Designing an antibody Fv against a DUF4440 protein

A tyrosine on one of the target's helices lies at the heart of this site, beside the tip of the antibody's heavy-chain CDR3. The target is a DUF4440 domain-containing protein from Bacilli, possibly just one domain of it.

Target sequence: MIDYEILHLKNEYRVNGDYIKVLHPDFREIGASGRMTTMSDYHGLKLPPSDLEVLDYKVTELSEGCRLSTYTLVDKMDGRKTNRSSIWVTYDNDWKMIFHQGTVVN

Starting Fv: VH: QVQLQQSGPELVRPGVSVKISCKGSGYLTRKFIMHWVKQSHAKSLEWIGVFDTYDDKINYNQKFKGRATMTVDKSSSTAYMELARLTSEDSAIYYCARVLDLDLFNYYSMYWGQGTSVTVSS VL: DIVLTQSPASLAVSLGQRATISCRASESLLKSNQHYLNWFQQKPGQPPKLLISAARRRQSGVPARFIGSGSGTDFSLNIHPVEEDDTAMYFCQQYLKEPITFGGGTKLEIK

Folding the sequences together gives this model.
Amino acid sequence: MIDYEILHLKNEYRVNGDYIKVLHPDFREIGASGRMTTMSDYHGLKLPPSDLEVLDYKVTELSEGCRLSTYTLVDKMDGRKTNRSSIWVTYDNDWKMIFHQGTVVN
Amino acid sequence: QVQLQQSGPELVRPGVSVKISCKGSGYLTRKFIMHWVKQSHAKSLEWIGVFDTYDDKINYNQKFKGRATMTVDKSSSTAYMELARLTSEDSAIYYCARVLDLDLFNYYSMYWGQGTSVTVSS
Amino acid sequence: DIVLTQSPASLAVSLGQRATISCRASESLLKSNQHYLNWFQQKPGQPPKLLISAARRRQSGVPARFIGSGSGTDFSLNIHPVEEDDTAMYFCQQYLKEPITFGGGTKLEIK
Repeated sequence: MIDYEILHLKNEYRVNGDYIKVLHPDFREIGASGRMTTMSDYHGLKLPPSDLEVLDYKVTELSEGCRLSTYTLVDKMDGRKTNRSSIWVTYDNDWKMIFHQGTVVN
Repeated sequence: QVQLQQSGPELVRPGVSVKISCKGSGYLTRKFIMHWVKQSHAKSLEWIGVFDTYDDKINYNQKFKGRATMTVDKSSSTAYMELARLTSEDSAIYYCARVLDLDLFNYYSMYWGQGTSVTVSS
Repeated sequence: DIVLTQSPASLAVSLGQRATISCRASESLLKSNQHYLNWFQQKPGQPPKLLISAARRRQSGVPARFIGSGSGTDFSLNIHPVEEDDTAMYFCQQYLKEPITFGGGTKLEIK
């Protein structure tokens, strides 16, 4: 799972917009602000490069074709640190992120 | 690209209201955060308030509460700010600013309208 | 209300030199390991443009010569090397607490 998780965080994928390819059509996110976003909120959006580090990556298989990942994300550009969870499901013979949640670390 | 187009200049007499529109175009999210900002001829910037369309929460700067009314038409991606009981001190440029805050990628950006000049003359 | 004090009010800098603009907040802008401070550039006849968010995060399309720094209550915007196109007003702005507040602005001129 870590290779899929890292894929949407790579600067190459951020700047060309390819990060959206890891998202399931029914993708939802609850951000650290408590706001809910969906797939359409990312459509056509290209992101600037960043300096992101993934720490303490763990995966739990919830059922066949369904996995939970948890990790800490550190953005070295501004020092922001968040704990993150993702739910990955099999879709079209691949793994897609169907849910994501971030929580700011105090 | 997100672009914000505001309504044209207003020349009004004291005591009336003005309603400024701010229409989004380009690639737009369905949910967004819209701020309104006043810039006086002394170039100082003053926050009027915010409309958060995620929860429809509106917060006004106390200075403008009771005079400013912010609304949003989500179907047309158009925000409105109405300022009542205008005086010469309200002569300024008024901006809308649309915030995009996407947590998945730790992404934050802000897009501003071109501004709407309001002149209050006796 | 959080008061932002900018200095200097105006600054004249030769091409290629360093411009330093300061912003002091009346209370800490640090929460949850993030600084809630933005820097804007405003050229004559134009709306403000966001240069830097979270005190240090340069926005897309902003040249690397623009550097935000600081923490807590003391922040700065450094421009090095200064170019002719940098003639503008610069504002800091906090977004930690409502009402959202701005610094008084700094006029940068190139000599």

All structures are computed, and every change in binding reflects how a model rates the variant's predicted interface, with nothing measured. H: and L: mark the antibody's heavy and light chains, each numbered sequentially, and unprefixed residues belong to the target. Each design is built on and compared with the reference, the best design so far.

1. What does L:Ala54Val do in light CDR2? The alanine rests against Asp78 in a target loop. The mutation is predicted to destabilize the complex and is dropped. The model cannot place the valine variant with confidence, so crowding by the branched side chain is only a guess.

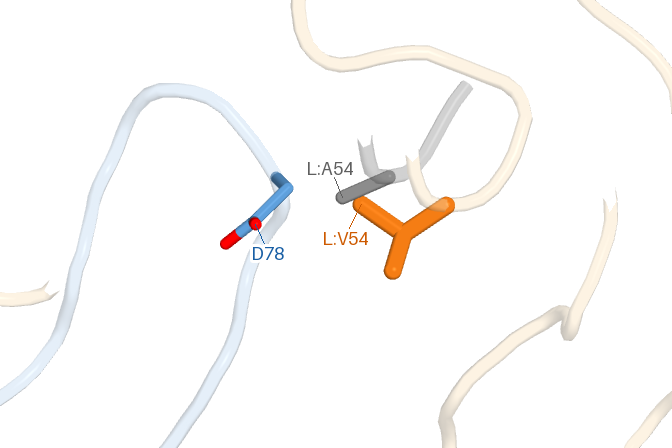
L:Ala54Val beside Asp78, with the old side chain in gray, the new one in orange and target residues in blue. Dashes in these pictures mark polar contacts in a single prediction; the text goes by what most predictions agree on, which may be fewer bonds.

2. How does H:Phe105Val fare in heavy CDR3? The ring touches His8, Tyr19, Tyr42 and Leu47, while its backbone hydrogen-bonds to Arg14. Predicted affinity rises, and this becomes the reference. Valine keeps all these partners except His8. H:Leu104 now reaches Leu23, and hydrogen bonds link H:Tyr54 to Asp41 and H:Asn106 to Arg84. A smaller hydrophobic group may let the loop settle better.

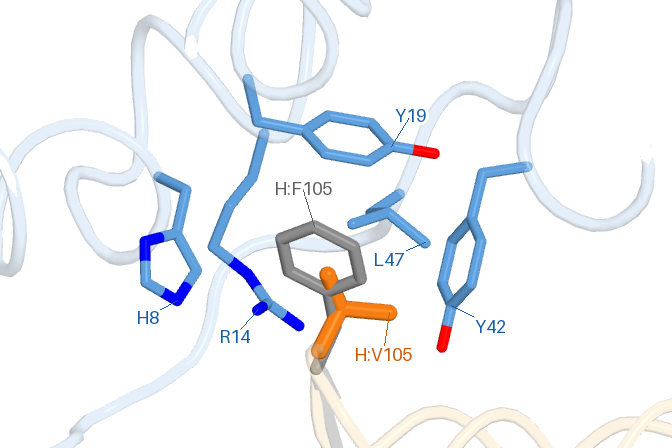
H:Phe105Val with His8, Arg14, Tyr19, Tyr42 and Leu47.

3. What follows from H:Ile33Val + H:Leu102Val + L:Ser32Gly + L:Arg57Gly? H:Ile33 meets Arg35, and H:Leu102 meets Asp41 and Tyr42. L:Ser32 touches Val104 and hydrogen-bonds to Asn106, while L:Arg57 forms salt bridges with Asp75 and Asp78. The design is a poorer predicted binder and is set aside. The valines keep Arg35 and Tyr42, but the glycines only graze the target, and H:Asp103 loses its salt bridge to Arg84. Lost charge pairing is a plausible cause, though no mutation can be singled out.

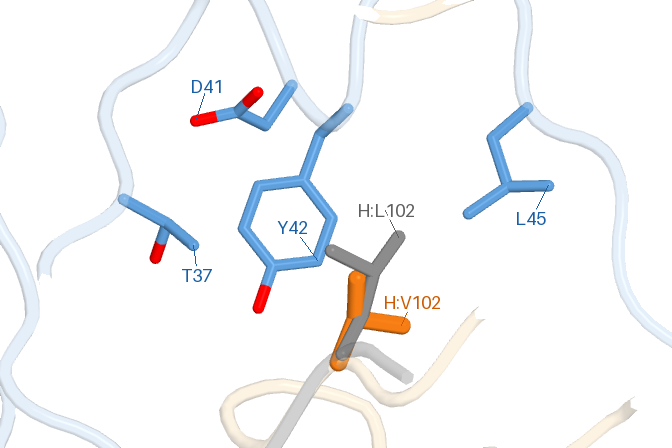
H:Leu102Val with Thr37, Asp41, Tyr42 and Leu45.

4. What happens with H:Leu104Arg? The leucine nestles among His8, Leu23, Phe27, Tyr42, Met97 and His100. The result is a predicted loss, so leucine stays. Arginine gains a salt bridge to Glu29 and a hydrogen bond to His8, but gives up most of the nonpolar contacts and the backbone hydrogen bonds to Glu29, Tyr42 and Arg84. The charge pair probably cannot repay the cost of putting a charged group in this largely hydrophobic pocket.

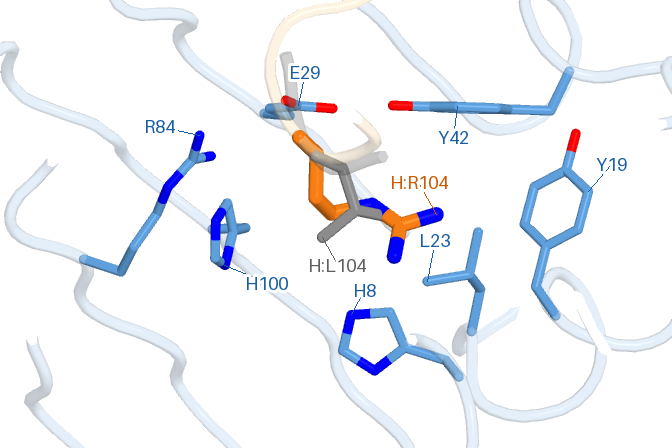
H:Leu104Arg with His8, Leu23, Glu29, Tyr42, Arg84 and His100.

5. Where does H:Arg30Thr + H:Asn106Gly lead? The arginine just brushes Ser40, whereas the asparagine hydrogen-bonds to Asp75, Arg80 and Arg84. The pair comes out behind in the prediction and is discarded. Threonine finds no lasting partner, glycine only skims Arg14, and H:Leu104 loses its backbone bond to Arg84. Glycine may leave the loop too flexible, but the two mutations are not tested separately.

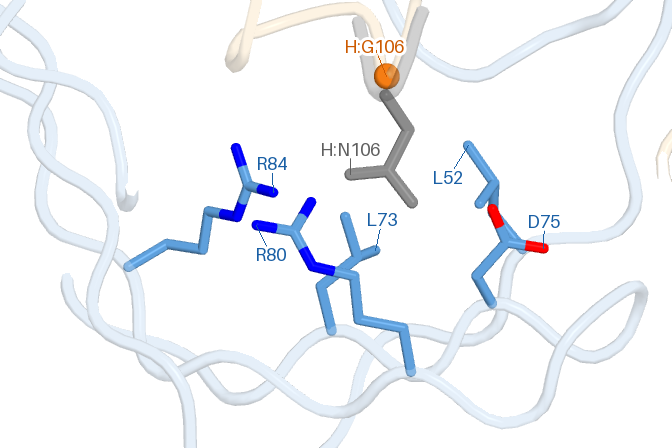
H:Asn106Gly with Leu52, Asp75, Arg80 and Arg84.

6. What is the effect of H:Asp101Glu + L:Gln34Tyr? The aspartate hardly reaches Arg35, and the glutamine hardly reaches Arg80. Together the mutations are predicted to stabilize the complex, and both enter the reference. Glutamate, longer by one carbon, forms a salt bridge with Arg35, and tyrosine lies against Asp78 and Arg80. Some hydrogen bonds shift elsewhere, but both side chains seem to close gaps, and either could account for the gain.

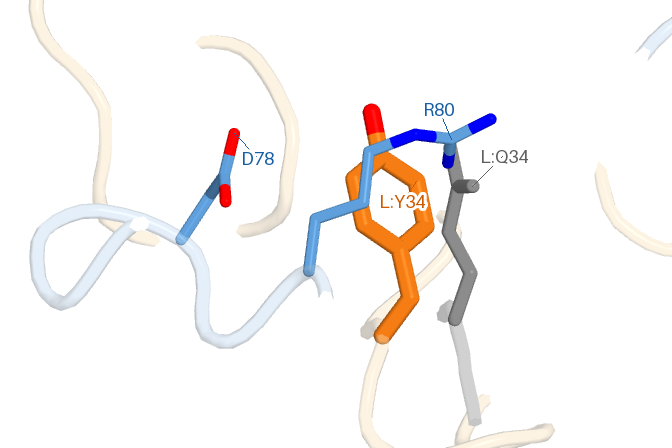
L:Gln34Tyr with Asp78 and Arg80.

7. How does the complex respond to H:Leu28Trp + L:Arg57Lys? The leucine has no consistent partner. The arginine pairs with Asp75 and Asp78 and hydrogen-bonds to Ser50, but lies near the positive Arg14. This is a predicted gain, and both mutations are carried forward. Lysine keeps the salt bridges, adds contact with Met77 and no longer approaches Arg14, while tryptophan stays off the target. Reduced repulsion may help, although an indirect effect of the tryptophan cannot be excluded.

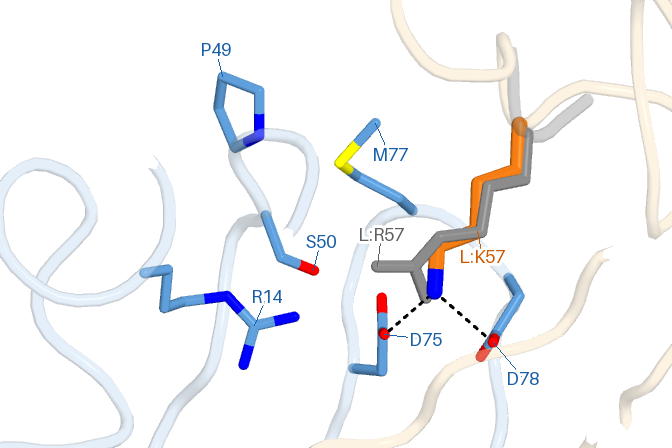
L:Arg57Lys with Arg14, Ser50, Asp75, Met77 and Asp78.

8. What comes of L:Tyr36Trp in light CDR1? The tyrosine hydrogen-bonds to Arg80. Predicted affinity is essentially unchanged, and the reference stands. Tryptophan makes no stable contact with the target, which suggests that this hydrogen bond is dispensable or offset by small shifts elsewhere.

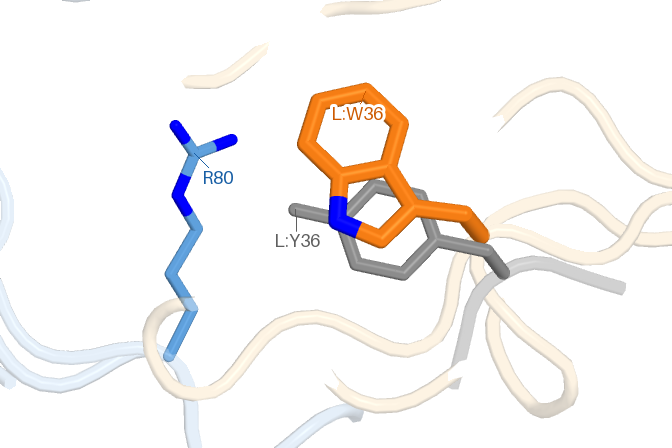
L:Tyr36Trp with Arg80.

9. What does L:Leu96Tyr do in light CDR3? The leucine has no regular contact with the target. The design comes out level in the prediction and is not kept. Tyrosine finds no partner either, so the position probably lies outside the interface.

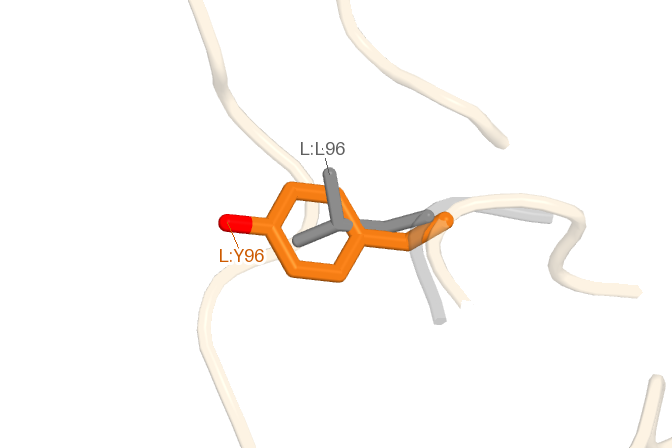
L:Leu96Tyr, with no target residue near enough to draw.

10. How does L:Tyr34Glu + L:Tyr36Glu fare? The first tyrosine leans on Asp78 and Arg80, and the second hydrogen-bonds to Arg80. Predicted affinity falls sharply, so both tyrosines stay. L:Glu34 forms a salt bridge with Arg80, but L:Glu36 has no partner, and H:Asn106 loses its bond to Asp78. Removing both rings while adding negative charge near Asp75 and Asp78 likely outweighs the new bridge, though each mutation's share is unknown.

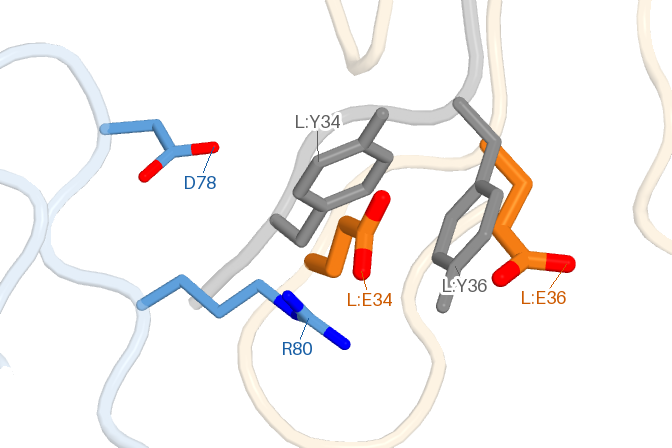
L:Tyr34Glu + L:Tyr36Glu with Asp78 and Arg80.

11. What changes with L:Ser60Ile? The serine sits at the fringe of Leu47 and Pro48. There is no clear predicted gain or loss, and serine is retained. Isoleucine does reach Lys46, Leu47 and Pro48, and H:Leu100 meets Leu45, but added contact at this edge apparently counts for little.

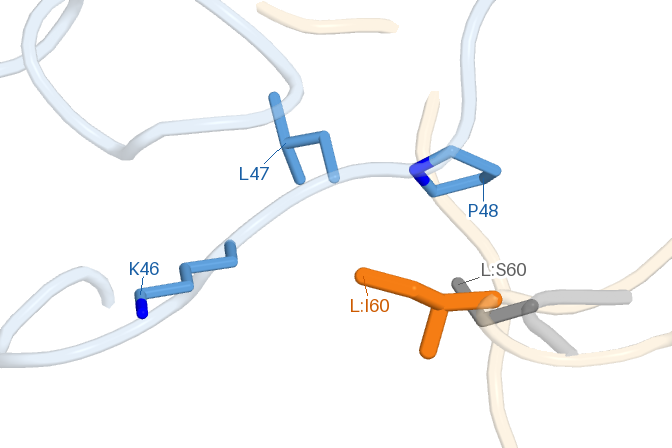
L:Ser60Ile with Lys46, Leu47 and Pro48.

12. What results from H:Arg30Tyr + H:Asn106Ala? The arginine is now clear of the target, and the asparagine hydrogen-bonds to Asp75 and Asp78. Predicted binding holds about steady, leaving the reference as it is. Tyrosine gains no partner, and alanine only brushes Arg14, Leu52 and Asp75. The asparagine's bonds therefore seem inessential. Alanine may restrain the loop better than glycine did in design 5, although the reference and the accompanying mutation also differ.

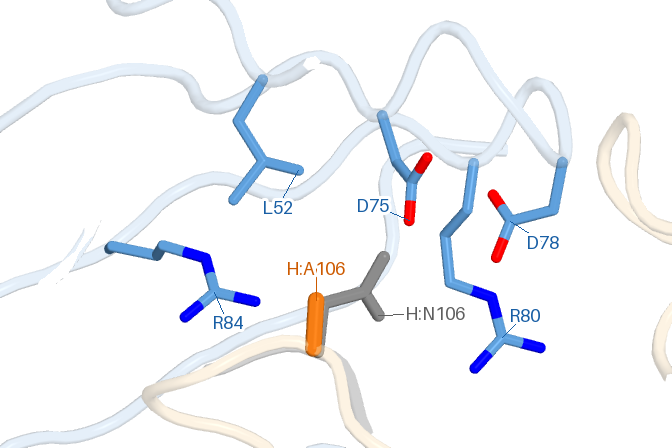
H:Asn106Ala with Leu52, Asp75, Asp78, Arg80 and Arg84.

13. Where does H:Trp28Leu + H:Thr29Ser + H:Leu100Ile + H:Asn106Ser lead? The tryptophan and threonine make no lasting contacts, H:Leu100 grazes Leu45, and the asparagine bonds to Asp75 and Asp78. The design is a better predicted binder and becomes the reference with all four mutations. The restored H:Leu28 touches His43, H:Ser29 hydrogen-bonds to Asp41, H:Ser106 keeps the Asp75 bond, and H:Ile100 stays off the target. A closer fit of heavy CDR1 may explain the gain, but no mutation is isolated.

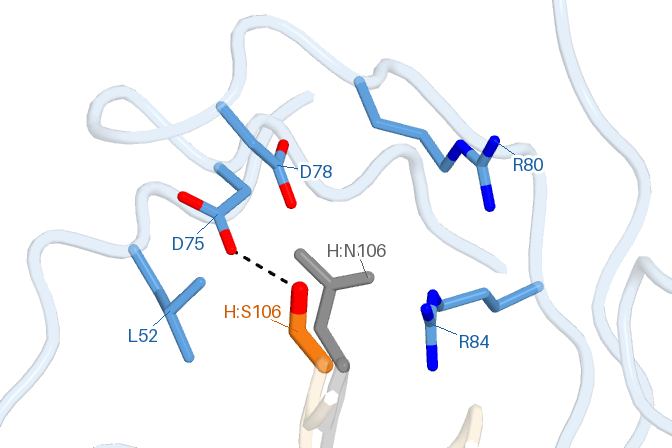
H:Asn106Ser with Leu52, Asp75, Asp78, Arg80 and Arg84.

14. What is the effect of H:Tyr54Phe + H:Leu102Met? The tyrosine lies against Arg35 and Thr37 and hydrogen-bonds to Asp41, while the leucine contacts Asp41 and Tyr42. The prediction puts this pair behind, and neither mutation is adopted. Both new side chains keep the packing partners, but phenylalanine lacks the hydroxyl for Asp41, and H:Leu104 slips away from Leu23. Either the missing bond or methionine's different shape could be responsible.

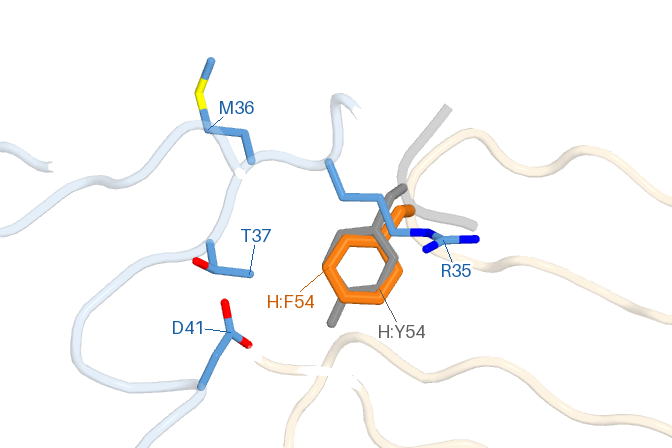
H:Tyr54Phe with Arg35, Met36, Thr37 and Asp41.

15. What happens with H:Leu104Phe + L:Ser60Gly? The leucine occupies the pocket of His8, Leu23, Tyr42, Met97 and His100, and the serine just skirts Pro48. Predicted affinity stays about the same, so the reference is unchanged. Phenylalanine keeps those partners and adds Phe27, but loses the backbone bond to Tyr42, while glycine remains marginal. Taken with design 4, this suggests that the pocket accepts a larger side chain if it is hydrophobic.

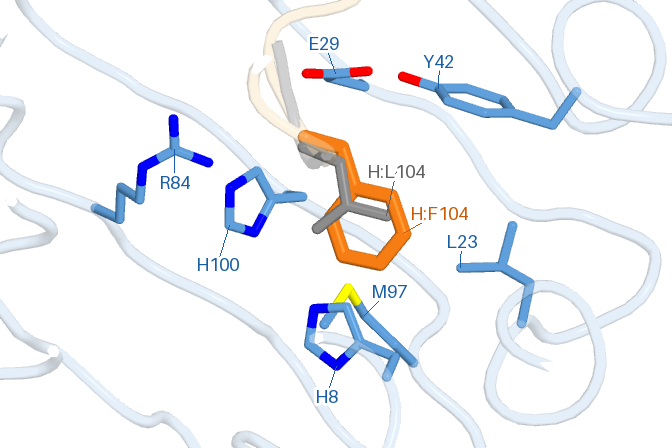
H:Leu104Phe with His8, Leu23, Glu29, Tyr42, Arg84, Met97 and His100.

Design 13 is the best overall, a far better predicted binder than the start, with a confidently modelled interface. It carries H:Thr29Ser + H:Leu100Ile + H:Asp101Glu + H:Phe105Val + H:Asn106Ser + L:Gln34Tyr + L:Arg57Lys.

Final Fv: VH: QVQLQQSGPELVRPGVSVKISCKGSGYLSRKFIMHWVKQSHAKSLEWIGVFDTYDDKINYNQKFKGRATMTVDKSSSTAYMELARLTSEDSAIYYCARVIELDLVSYYSMYWGQGTSVTVSS VL: DIVLTQSPASLAVSLGQRATISCRASESLLKSNYHYLNWFQQKPGQPPKLLISAARKRQSGVPARFIGSGSGTDFSLNIHPVEEDDTAMYFCQQYLKEPITFGGGTKLEIK

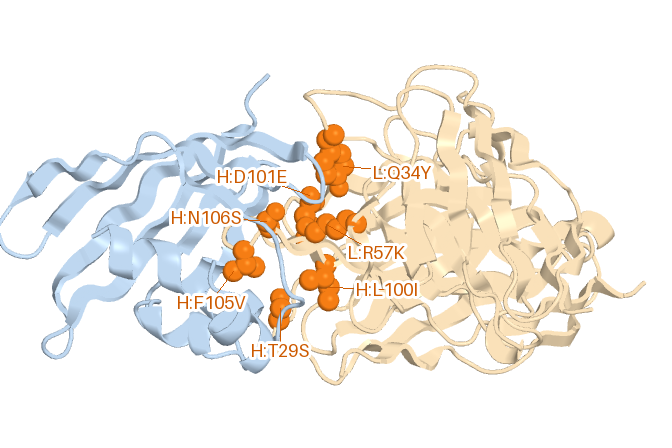
The final complex, with the target in pale blue, the binder in pale orange and side chains that differ from the start as orange spheres.

What does this target want from a binder? The predictions favor a hydrophobic heavy CDR3 tip around Tyr42: leucine at H:102, leucine or perhaps phenylalanine in the pocket at H:104, and compact valine at H:105. Beside them, H:Tyr107 covers Leu45, Leu47 and Pro48.

Around this core they favor matched charges, with H:Asp52 and H:Glu101 facing Arg35, H:Glu101 also reaching Arg80, H:Asp103 facing Arg84, and L:Lys57 facing Asp75 and Asp78. The best model also has hydroxyls at H:29 and H:54 for Asp41 and at H:106 for Asp75, plus a tyrosine at L:34 against Asp78 and Arg80. Support for these choices comes from combined mutations or modelled contacts alone, so it is less direct.

The predictions argue against arginine at H:104, valine at L:54 and paired glutamates at L:34 and L:36, and more tentatively against glycine at H:106 or L:57. Larger side chains at L:60 and L:96 bring no predicted benefit. On this surface, a new salt bridge appears to be a poor trade for well-fitted hydrophobic or aromatic contact.